Mutating a helical minibinder against blasticidin-S deaminase

The target was blasticidin-S deaminase from Streptomyces, with this sequence: MTADLDHDLDDFDHDLAELVGAATRLVVAHARGDDHTVACAARDRDGRIITGLNVYHFTGGPCAELVTIGAAAAVGAYDLRTVVAVGDEGRGVLPPCGRCRQVLLDYFPRIEVVVGTEDGLRAVPVRELLPYAYERGPDAGDPANPAGPGDLA

The starting design was a 70-residue minibinder: NRGLTAAQLRRIFRRLQRRYRQLLREGDAHPTGGPEYKRAYREALRTFYRAQRVYYRAEEAEREERAAAQ

Predicted starting complex, target first:
């Protein structure tokens, strides 16, 4: 048992507030028309915050979460621990779409995703957002198919 | 329930959003990680959550008002 449960809860709320704040500042400052309407912020294992805006396109442009994964990789941040998306126009925290849930699960199986609930904003493990998820190799991958999540690097 | 109208809820929402931004600026005026910074950011998160709840209550009220007008 930690000797200071109240400080642990204060640090968690503070860390969440910083992440939500980063996404909110980005979407407020730089959302643009229908092209960029959602911002994502992710915190990596070292506490670095990486952000990105979605790219809307009728051919299937990336959600803000996918843009942020790419931005994180561009600065060498490969171990994302928490992620949040915030919509423009005051929509607040948005849950990830189904594609982004699958990508987050595959890239960062232990990542927590901040979602809104009746009890408040909660960071929940991504697997809870995708029960019965498609698994490319839940049993250690097919030897004849080496294309796991790391093959795309 | 017989609460506020959508217009009233959106007015409350805008006030909460201004307070949220003010709290972030207040926190940023202090050393990062210090007690005043942390206090302001925790209050900002609570205000953000309240604003989000009000936003969706306004959306619900608007749907009900629109349905009632048909």
């Amino acid at each position: 048992m930690t000797a200071d449960l109240d400080h642990d809860l204060d640090d968690f709320d503070h860390d969440l507030a910083e992440l939500v704040g980063a996404a909110t500042r980005l979407v407020v400052a730089h959302a643009r028309g229908d092209d960029h309407t959602v911002a994502c912020a992710a915190r990596d294992r070292d506490g670095r915050i990486i952000t990105g805006l979605n790219v809307y396109h009728f051919t299937g442009g990336p959600c803000a979460e996918l843009v942020t994964i790419g931005a994180a990789a561009a600065v060498g941040a490969y171990d994302l621990r928490t992620v949040v998306a915030v919509g423009d126009e005051g929509r607040g925290v948005l849950p990830p779409c189904g594609r982004c849930r699958q990508v987050l699960l595959d890239y960062f199986p232990r990542i927590e995703v901040v979602v809104g609930t009746e009890d408040g904003l909660r960071a929940v493990p991504v697997r809870e957002l995708l029960p019965y998820a498609y698994e490319r190799g839940p049993d250690a991958g097919d030897p004849a198919n080496p294309a796991g999540p790391g093959d795309l690097a | 329930n017989r609460g506020l109208t959508a217009a009233q809820l959106r007015r409350i929402f805008r006030r909460l959003q201004r307070r949220y931004r003010q709290l972030l600026r207040e926190g940023d005026a202090h050393p990062t990680g210090g007690p005043e910074y942390k206090r302001a950011y925790r209050e900002a998160l609570r205000t953000f959550y309240r604003a989000q709840r009000v936003y969706y209550r306004a959306e619900e009220a608007e749907r009900e008002e629109r349905a009632a007008a048909q």

The binder lay against the target mainly along its second helix. Its Tyr37, Lys38, Tyr41, Arg42 and Leu45 faced the target from Asp11 to Val20, while Phe48 sat in a largely hydrophobic patch. Farther along, binder Tyr49 met target Gly120 and Leu121, and binder Gln52, Tyr55 and Tyr56 met the target loop from Gly90 to Val93. The first helix contributed Phe13 and Tyr20. All structures and binding effects described here are computed estimates that only experiments could confirm.

Each round mutated the baseline, meaning the best design up to that point.

Round 1. The predicted effect of Tyr20Gln was strongly negative. The tyrosine had rested against target Thr24, and with glutamine there the binder could not be placed reliably. Glutamine is smaller and more flexible, so it may have given the first helix less support. The starting design remained the baseline.

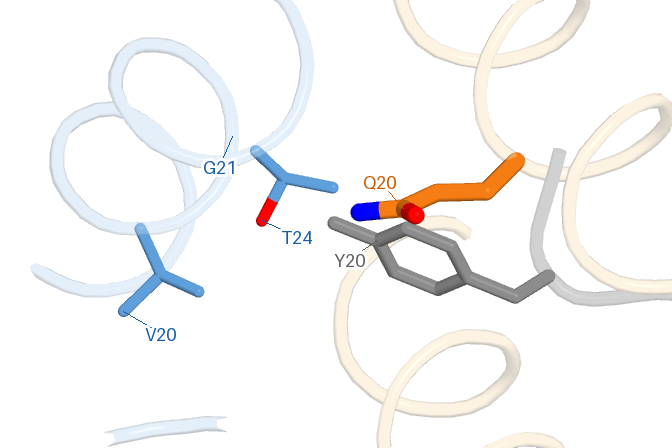
Tyr20Gln beside target Val20, Gly21 and Thr24, with the old side chain in gray, the new one in orange and target residues in blue. The close-ups each come from a single predicted structure, whose polar contacts are dashed; the text follows the consensus of the predictions, so the two can differ.

Round 2. Lys38Gln + Gln52Asn was expected to be a much weaker binder and was set aside. Lys38 had formed a salt bridge with target Asp11, and Gln52 had hydrogen-bonded to the backbone of target Val93. One mutation removed a charge and the other shortened a side chain, but without a dependable model of the complex, neither could be singled out.

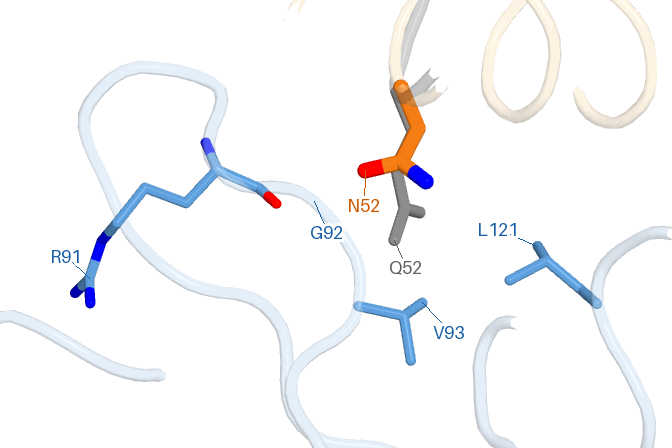
Gln52Asn, overlaid on the earlier design's pose, near target Arg91, Gly92, Val93 and Leu121.

Round 3. Phe13Asn + Tyr49Leu was predicted to be beneficial and became the baseline. Leu49 kept the tyrosine's packing against target Gly120 and Leu121 without its hydrogen bond. Asn13 only grazed the target loop where Phe13 had lain on Gly90. Elsewhere, binder Gln17 gained a hydrogen bond to the Gly90 backbone and Tyr20 gained one to target Thr24, while Arg42 and Phe48 lost some packing. The first helix may have settled more favorably, though neither mutation was tested alone.

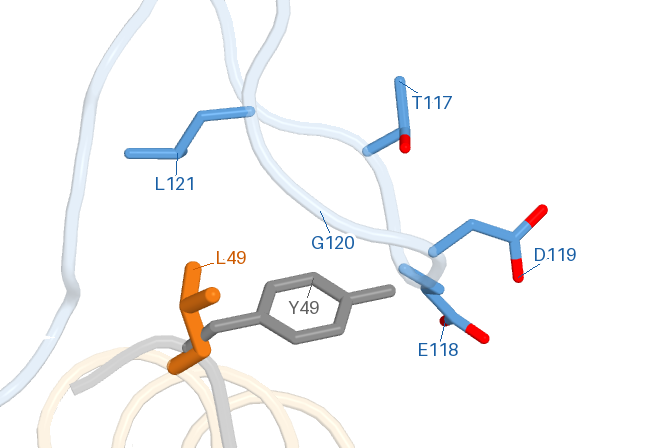
Tyr49Leu and the target stretch from Thr117 to Leu121.

Round 4. Lys38His was predicted to be neutral, so the baseline kept its lysine. In this baseline, Lys38 leaned on target His14 without the earlier salt bridge. Histidine preserved that contact and added a hydrogen bond to His14. Such a bond may bring little net gain when both partners could bond to water instead.

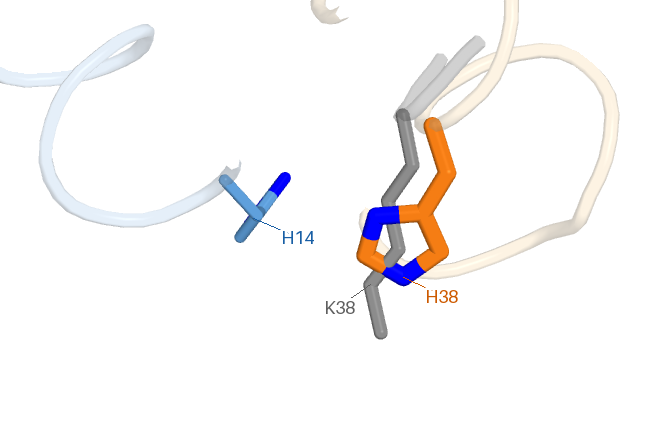
Lys38His next to target His14.

Round 5. Gln17Ile + Gln52Met had a large negative predicted effect and was dropped. Both glutamines had hydrogen-bonded to the target backbone, Gln17 at Glu89 and Gly90, and Gln52 at Val93. The variant had no well-defined binding position. Placing two nonpolar side chains beside this loop may have left its backbone groups without partners.

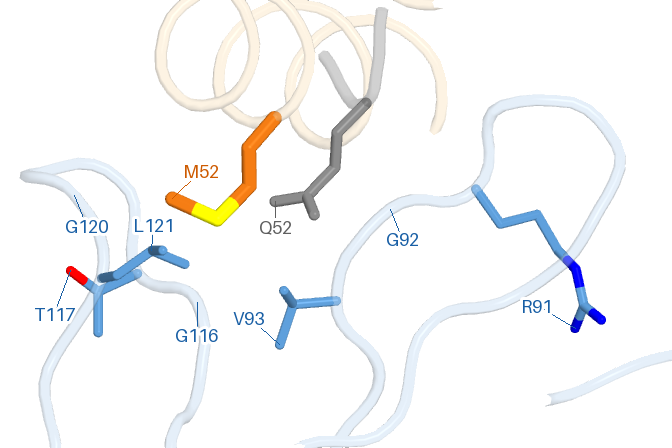
Gln52Met among target Arg91, Gly92, Val93, Gly116 and Leu121.

Round 6. Leu45Pro + Ala51Leu was predicted to be highly deleterious, and the baseline stood. Leu45 had packed against target Leu16 and Ala17, while Ala51 had just brushed target Gly90. No trustworthy arrangement emerged for the variant. Proline lacks the backbone hydrogen that a helix relies on and probably disturbed the main binding helix, although added bulk at position 51 could also have contributed.

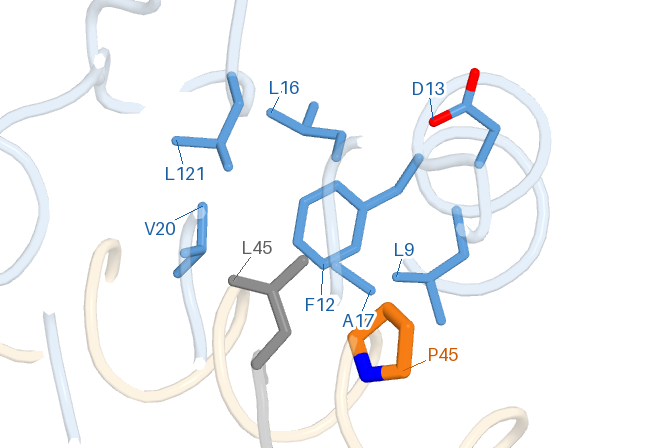
Leu45Pro facing target Phe12, Leu16, Ala17 and Val20.

Round 7. With Tyr37Phe + Arg53His, the design was expected to be a weaker binder and was not kept. Tyr37 had both touched and hydrogen-bonded to target Glu18, whereas phenylalanine, which lacks the hydroxyl, made no lasting contact. Position 53 had no stable target partner before or after. The missing hydroxyl was therefore the likelier cause, though the pair did not isolate it.

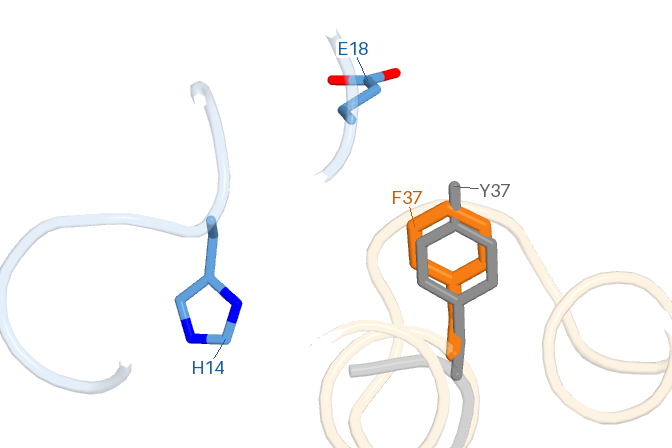
Tyr37Phe near target His14 and Glu18.

Round 8. Lys38Arg left predicted binding essentially unchanged and was not adopted. Arginine stayed against target His14 and formed a salt bridge with target Asp11, but binder Leu45 lost contact with target Leu16. The gain and loss may have offset each other, or the salt bridge may simply have been worth little.

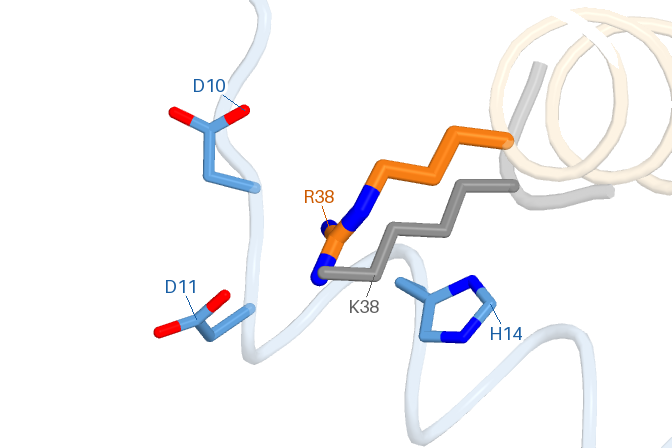
Lys38Arg with target Asp10, Asp11 and His14.

Round 9. For Leu49His + Arg53Glu, the predicted effect was negative, leaving the baseline in place. His49 still lay on target Gly120 and Leu121, and Glu53 came just within reach of target Glu118. Binder Gln17 lost its hydrogen bond to target Gly90, amid other gains and losses along the second helix. A more polar ring against leucine, or two acids near each other, could each have been costly.

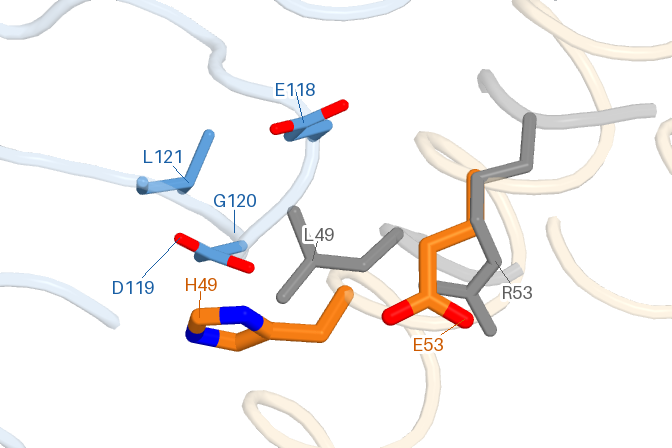
Leu49His + Arg53Glu alongside target Glu118, Asp119, Gly120 and Leu121.

Round 10. Tyr55Gln was predicted to be severely deleterious and was discarded. The tyrosine had covered target Gly90 and Arg91, and without it the binder's placement became uncertain. A flat ring can lie closely over the backbone that a glycine leaves exposed, and glutamine probably could not supply the same surface.

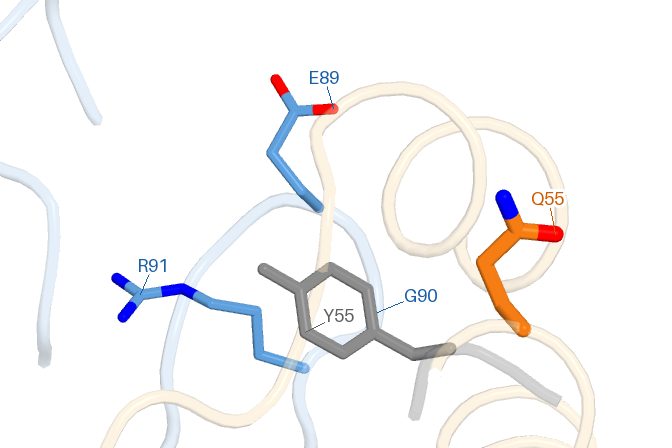
Tyr55Gln, overlaid on the earlier design's pose, by target Glu89, Gly90 and Arg91.

Round 11. Asn13Leu + Phe48Tyr was expected to be a far weaker binder and went no further. Asn13 had made only glancing contact, but Phe48 had nestled among target Val20, Val86, Gly92 and Val93. A hydroxyl would plausibly fit poorly in that greasy patch. This remained an inference, since two residues changed and the variant gave no reliable complex.

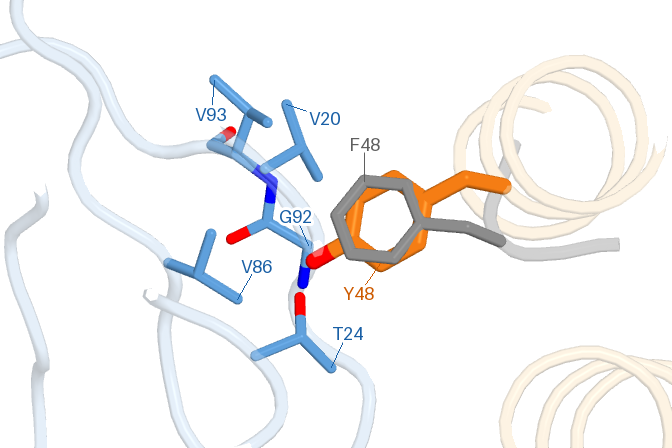
Phe48Tyr surrounded by target Val20, Thr24, Val86, Gly92 and Val93.

Round 12. The predicted effect of Asp28Glu + Tyr56Phe was negative, so neither mutation was retained. Glu28 preserved the aspartate's salt bridge with target Arg25. Phe56, however, lost the tyrosine's hydrogen bond to the backbone of target Arg91, and binder Gln17 lost its bond to target Gly90. A looser hold on that loop seemed the most likely explanation.

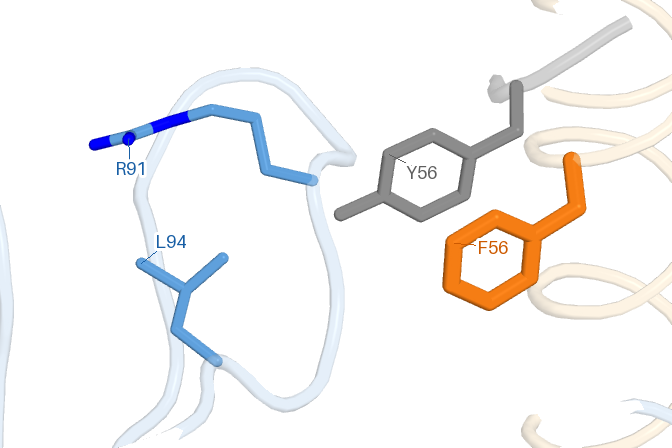
Tyr56Phe near target Arg91 and Leu94.

Round 13. Lys38Tyr + Arg42His was predicted to be deleterious and was passed over. Tyr38 touched target His14 as lysine had, while His42 exchanged the arginine's salt bridge with target Asp10 for packing against target Asp13. Removing two positive charges together may have made the binder a poorer match for this acidic stretch.

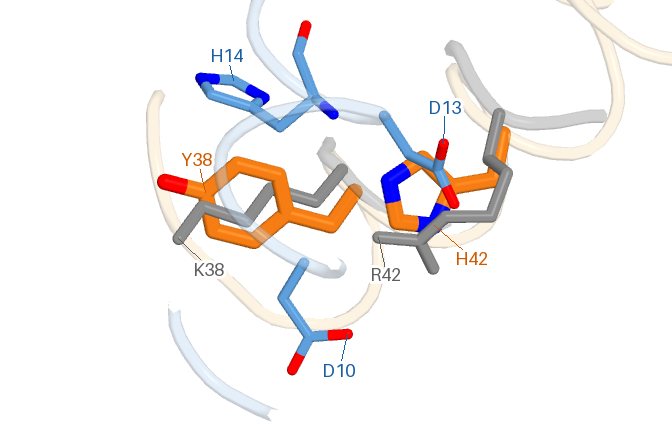
Lys38Tyr + Arg42His opposite target Asp10, Asp13 and His14.

Round 14. Arg25Asp + Gln52Thr was expected to be a much stronger binder, and it became the baseline. The binder's Arg25 had lacked a steady partner, but Asp25 formed a salt bridge with the target's own Arg25, which binder Leu24 now also engaged through packing and a backbone hydrogen bond. Thr52 stayed against target Gly92 and gave up the bond to Val93. Binder Leu45 gained contact with target Phe12, while binder Tyr20, Tyr41 and Arg42 lost polar contacts. Turning likely charge repulsion into attraction was a plausible source of the gain, but threonine's share could not be separated.

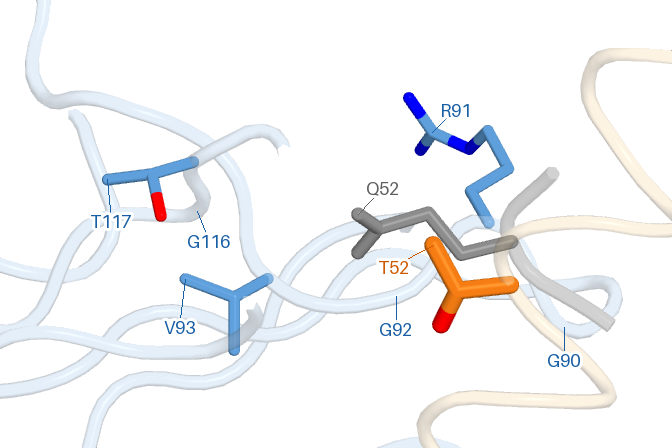
Gln52Thr beside target Gly90 through Val93, Gly116 and Thr117.

Round 15. Lys38Arg + Leu45Val had a negative predicted effect and was left behind. Arg38 kept the contact with target His14. Val45 still touched target Phe12 and Ala17 but traded Val20 for Leu121. Binder Leu24 lost its hydrogen bond to target Arg25, while Arg42 gained one to the backbone of target Asp8. Since Lys38Arg alone had appeared neutral on an earlier baseline, suspicion fell on valine, which is shorter than leucine and less suited to helices.

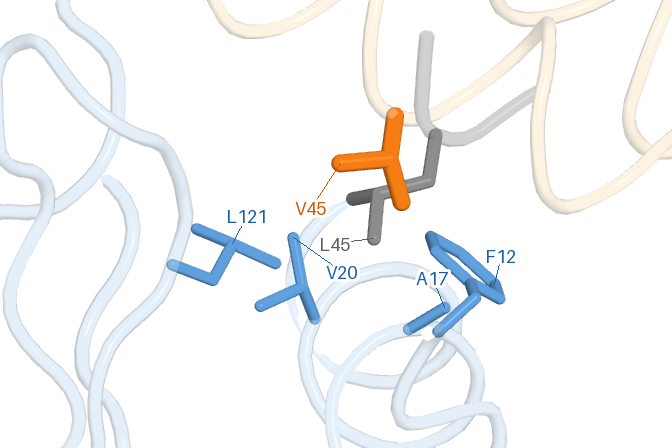
Leu45Val with target Phe12, Ala17, Val20 and Leu121.

Round 16. Thr32Val made no appreciable difference to predicted binding, and threonine stayed. This residue sat in the loop between the binder's helices and only skimmed target Glu18 in either form. Swapping a hydroxyl for a methyl group presumably mattered little at the edge of the interface.

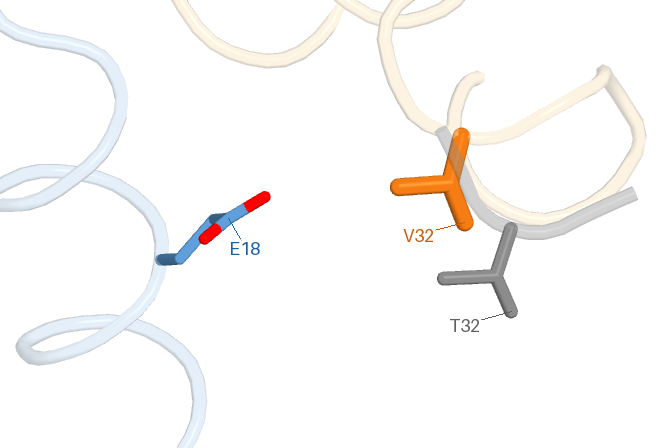
Thr32Val near target Glu18.

Round 17. Gln17His + Leu24Asp was predicted to be strongly deleterious and was rejected. Gln17 had hydrogen-bonded to the backbone of target Gly90, and Leu24 had lain against target Arg25. The variant could not be positioned with confidence. Although an aspartate near arginine might look attractive, it offers little of leucine's nonpolar surface, and histidine may not have reproduced glutamine's bonding geometry.

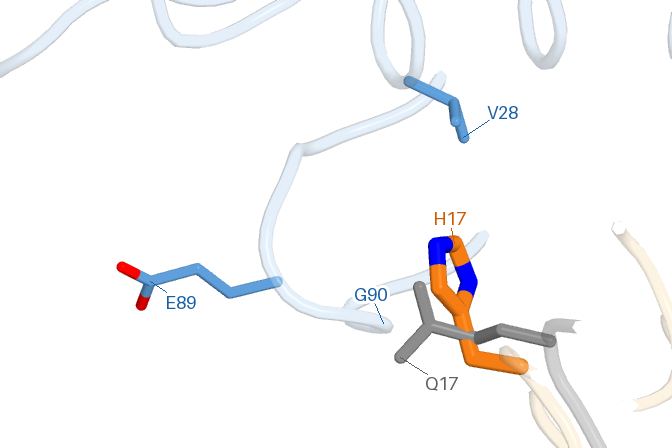
Gln17His with target Val28, Glu89 and Gly90.

Round 18. Tyr20Phe + Leu24Ser was expected to be a much weaker binder, so the baseline held. Phe20 kept contact with target Thr24 and added Gly21, but Ser24 scarcely reached target Arg25. Binder Gln17, Thr52 and Tyr56 also lost contacts with the target loop from Gly90 to Gly92, though Arg42 regained its salt bridge with target Asp10. These scattered changes suggested that the whole binder had shifted, through either mutation or both.

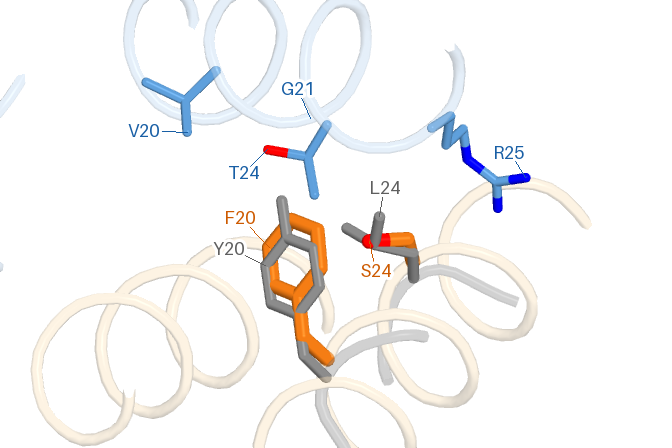
Tyr20Phe + Leu24Ser facing target Val20, Gly21, Thr24 and Arg25.

Round 19. The predicted effect of Arg21Met was positive, and the mutation was carried forward. Arginine had hardly reached target Val28, whereas methionine packed against both Val28 and target Arg25. Binder Asn13 gained a hydrogen bond to the backbone of target Gly90 as Gln17 lost its packing there. Methionine probably helped by supplying flexible nonpolar surface and removing a positive charge near the target's arginine.

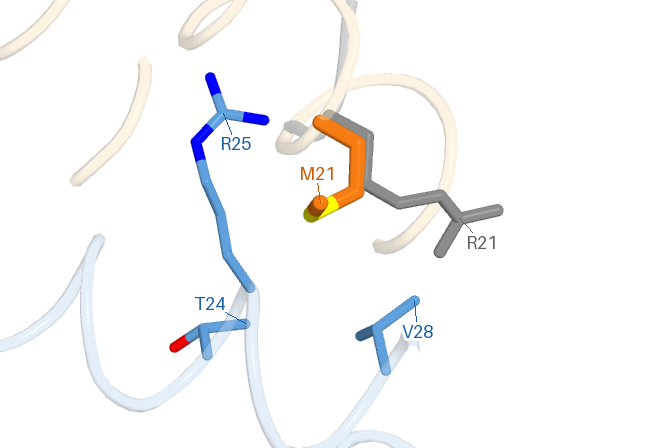
Arg21Met next to target Thr24, Arg25 and Val28.

The best design overall carried Phe13Asn + Arg21Met + Arg25Asp + Tyr49Leu + Gln52Thr. It had a confidently modelled interface and was expected to be a far stronger binder than the start.

Its sequence was: NRGLTAAQLRRINRRLQRRYMQLLDEGDAHPTGGPEYKRAYREALRTFLRATRVYYRAEEAEREERAAAQ

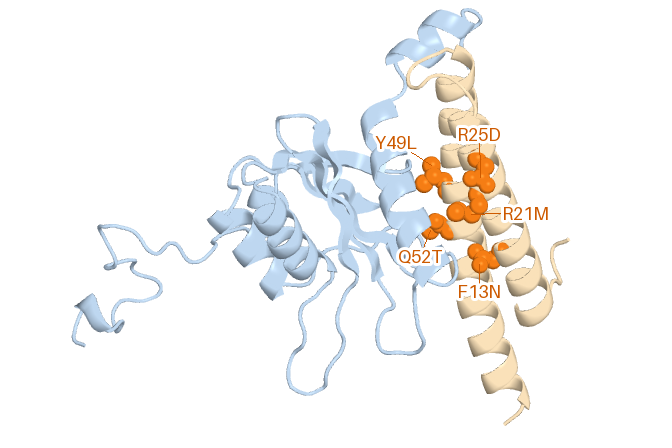
The final complex, with the target in pale blue, the binder in pale orange and side chains that differ from the start as orange spheres.

On the binder's first helix, the predictions favored surrounding target Arg25 with acids for its charge, Asp25 and Asp28, and nonpolar side chains for packing, Met21 and Leu24. They also favored Tyr20 against target Thr24, and the amides of Asn13 and Gln17 bonding to the backbone of target Gly90.

On the second helix, they favored a hydrophobic center of Leu45, Phe48 and Leu49 over target Ala17, Val20, Val86, Val93 and Leu121. Binder tyrosines flanked it, with Tyr37 and Tyr41 at target Glu18 and Tyr55 and Tyr56 at the loop around target Arg91, while the compact Thr52 sat against target Gly92. Binder position 38 accepted lysine, arginine or histidine, and position 32 accepted threonine or valine.

The clearest thing to avoid, by these predictions, was replacing Tyr20 or Tyr55 with glutamine. Paired mutations argued more tentatively against positive charge facing target Arg25, small polar residues at binder position 24, proline or valine at 45, polar rings at 48 or 49, replacing Gln17, and removing the hydroxyls of Tyr37 and Tyr56.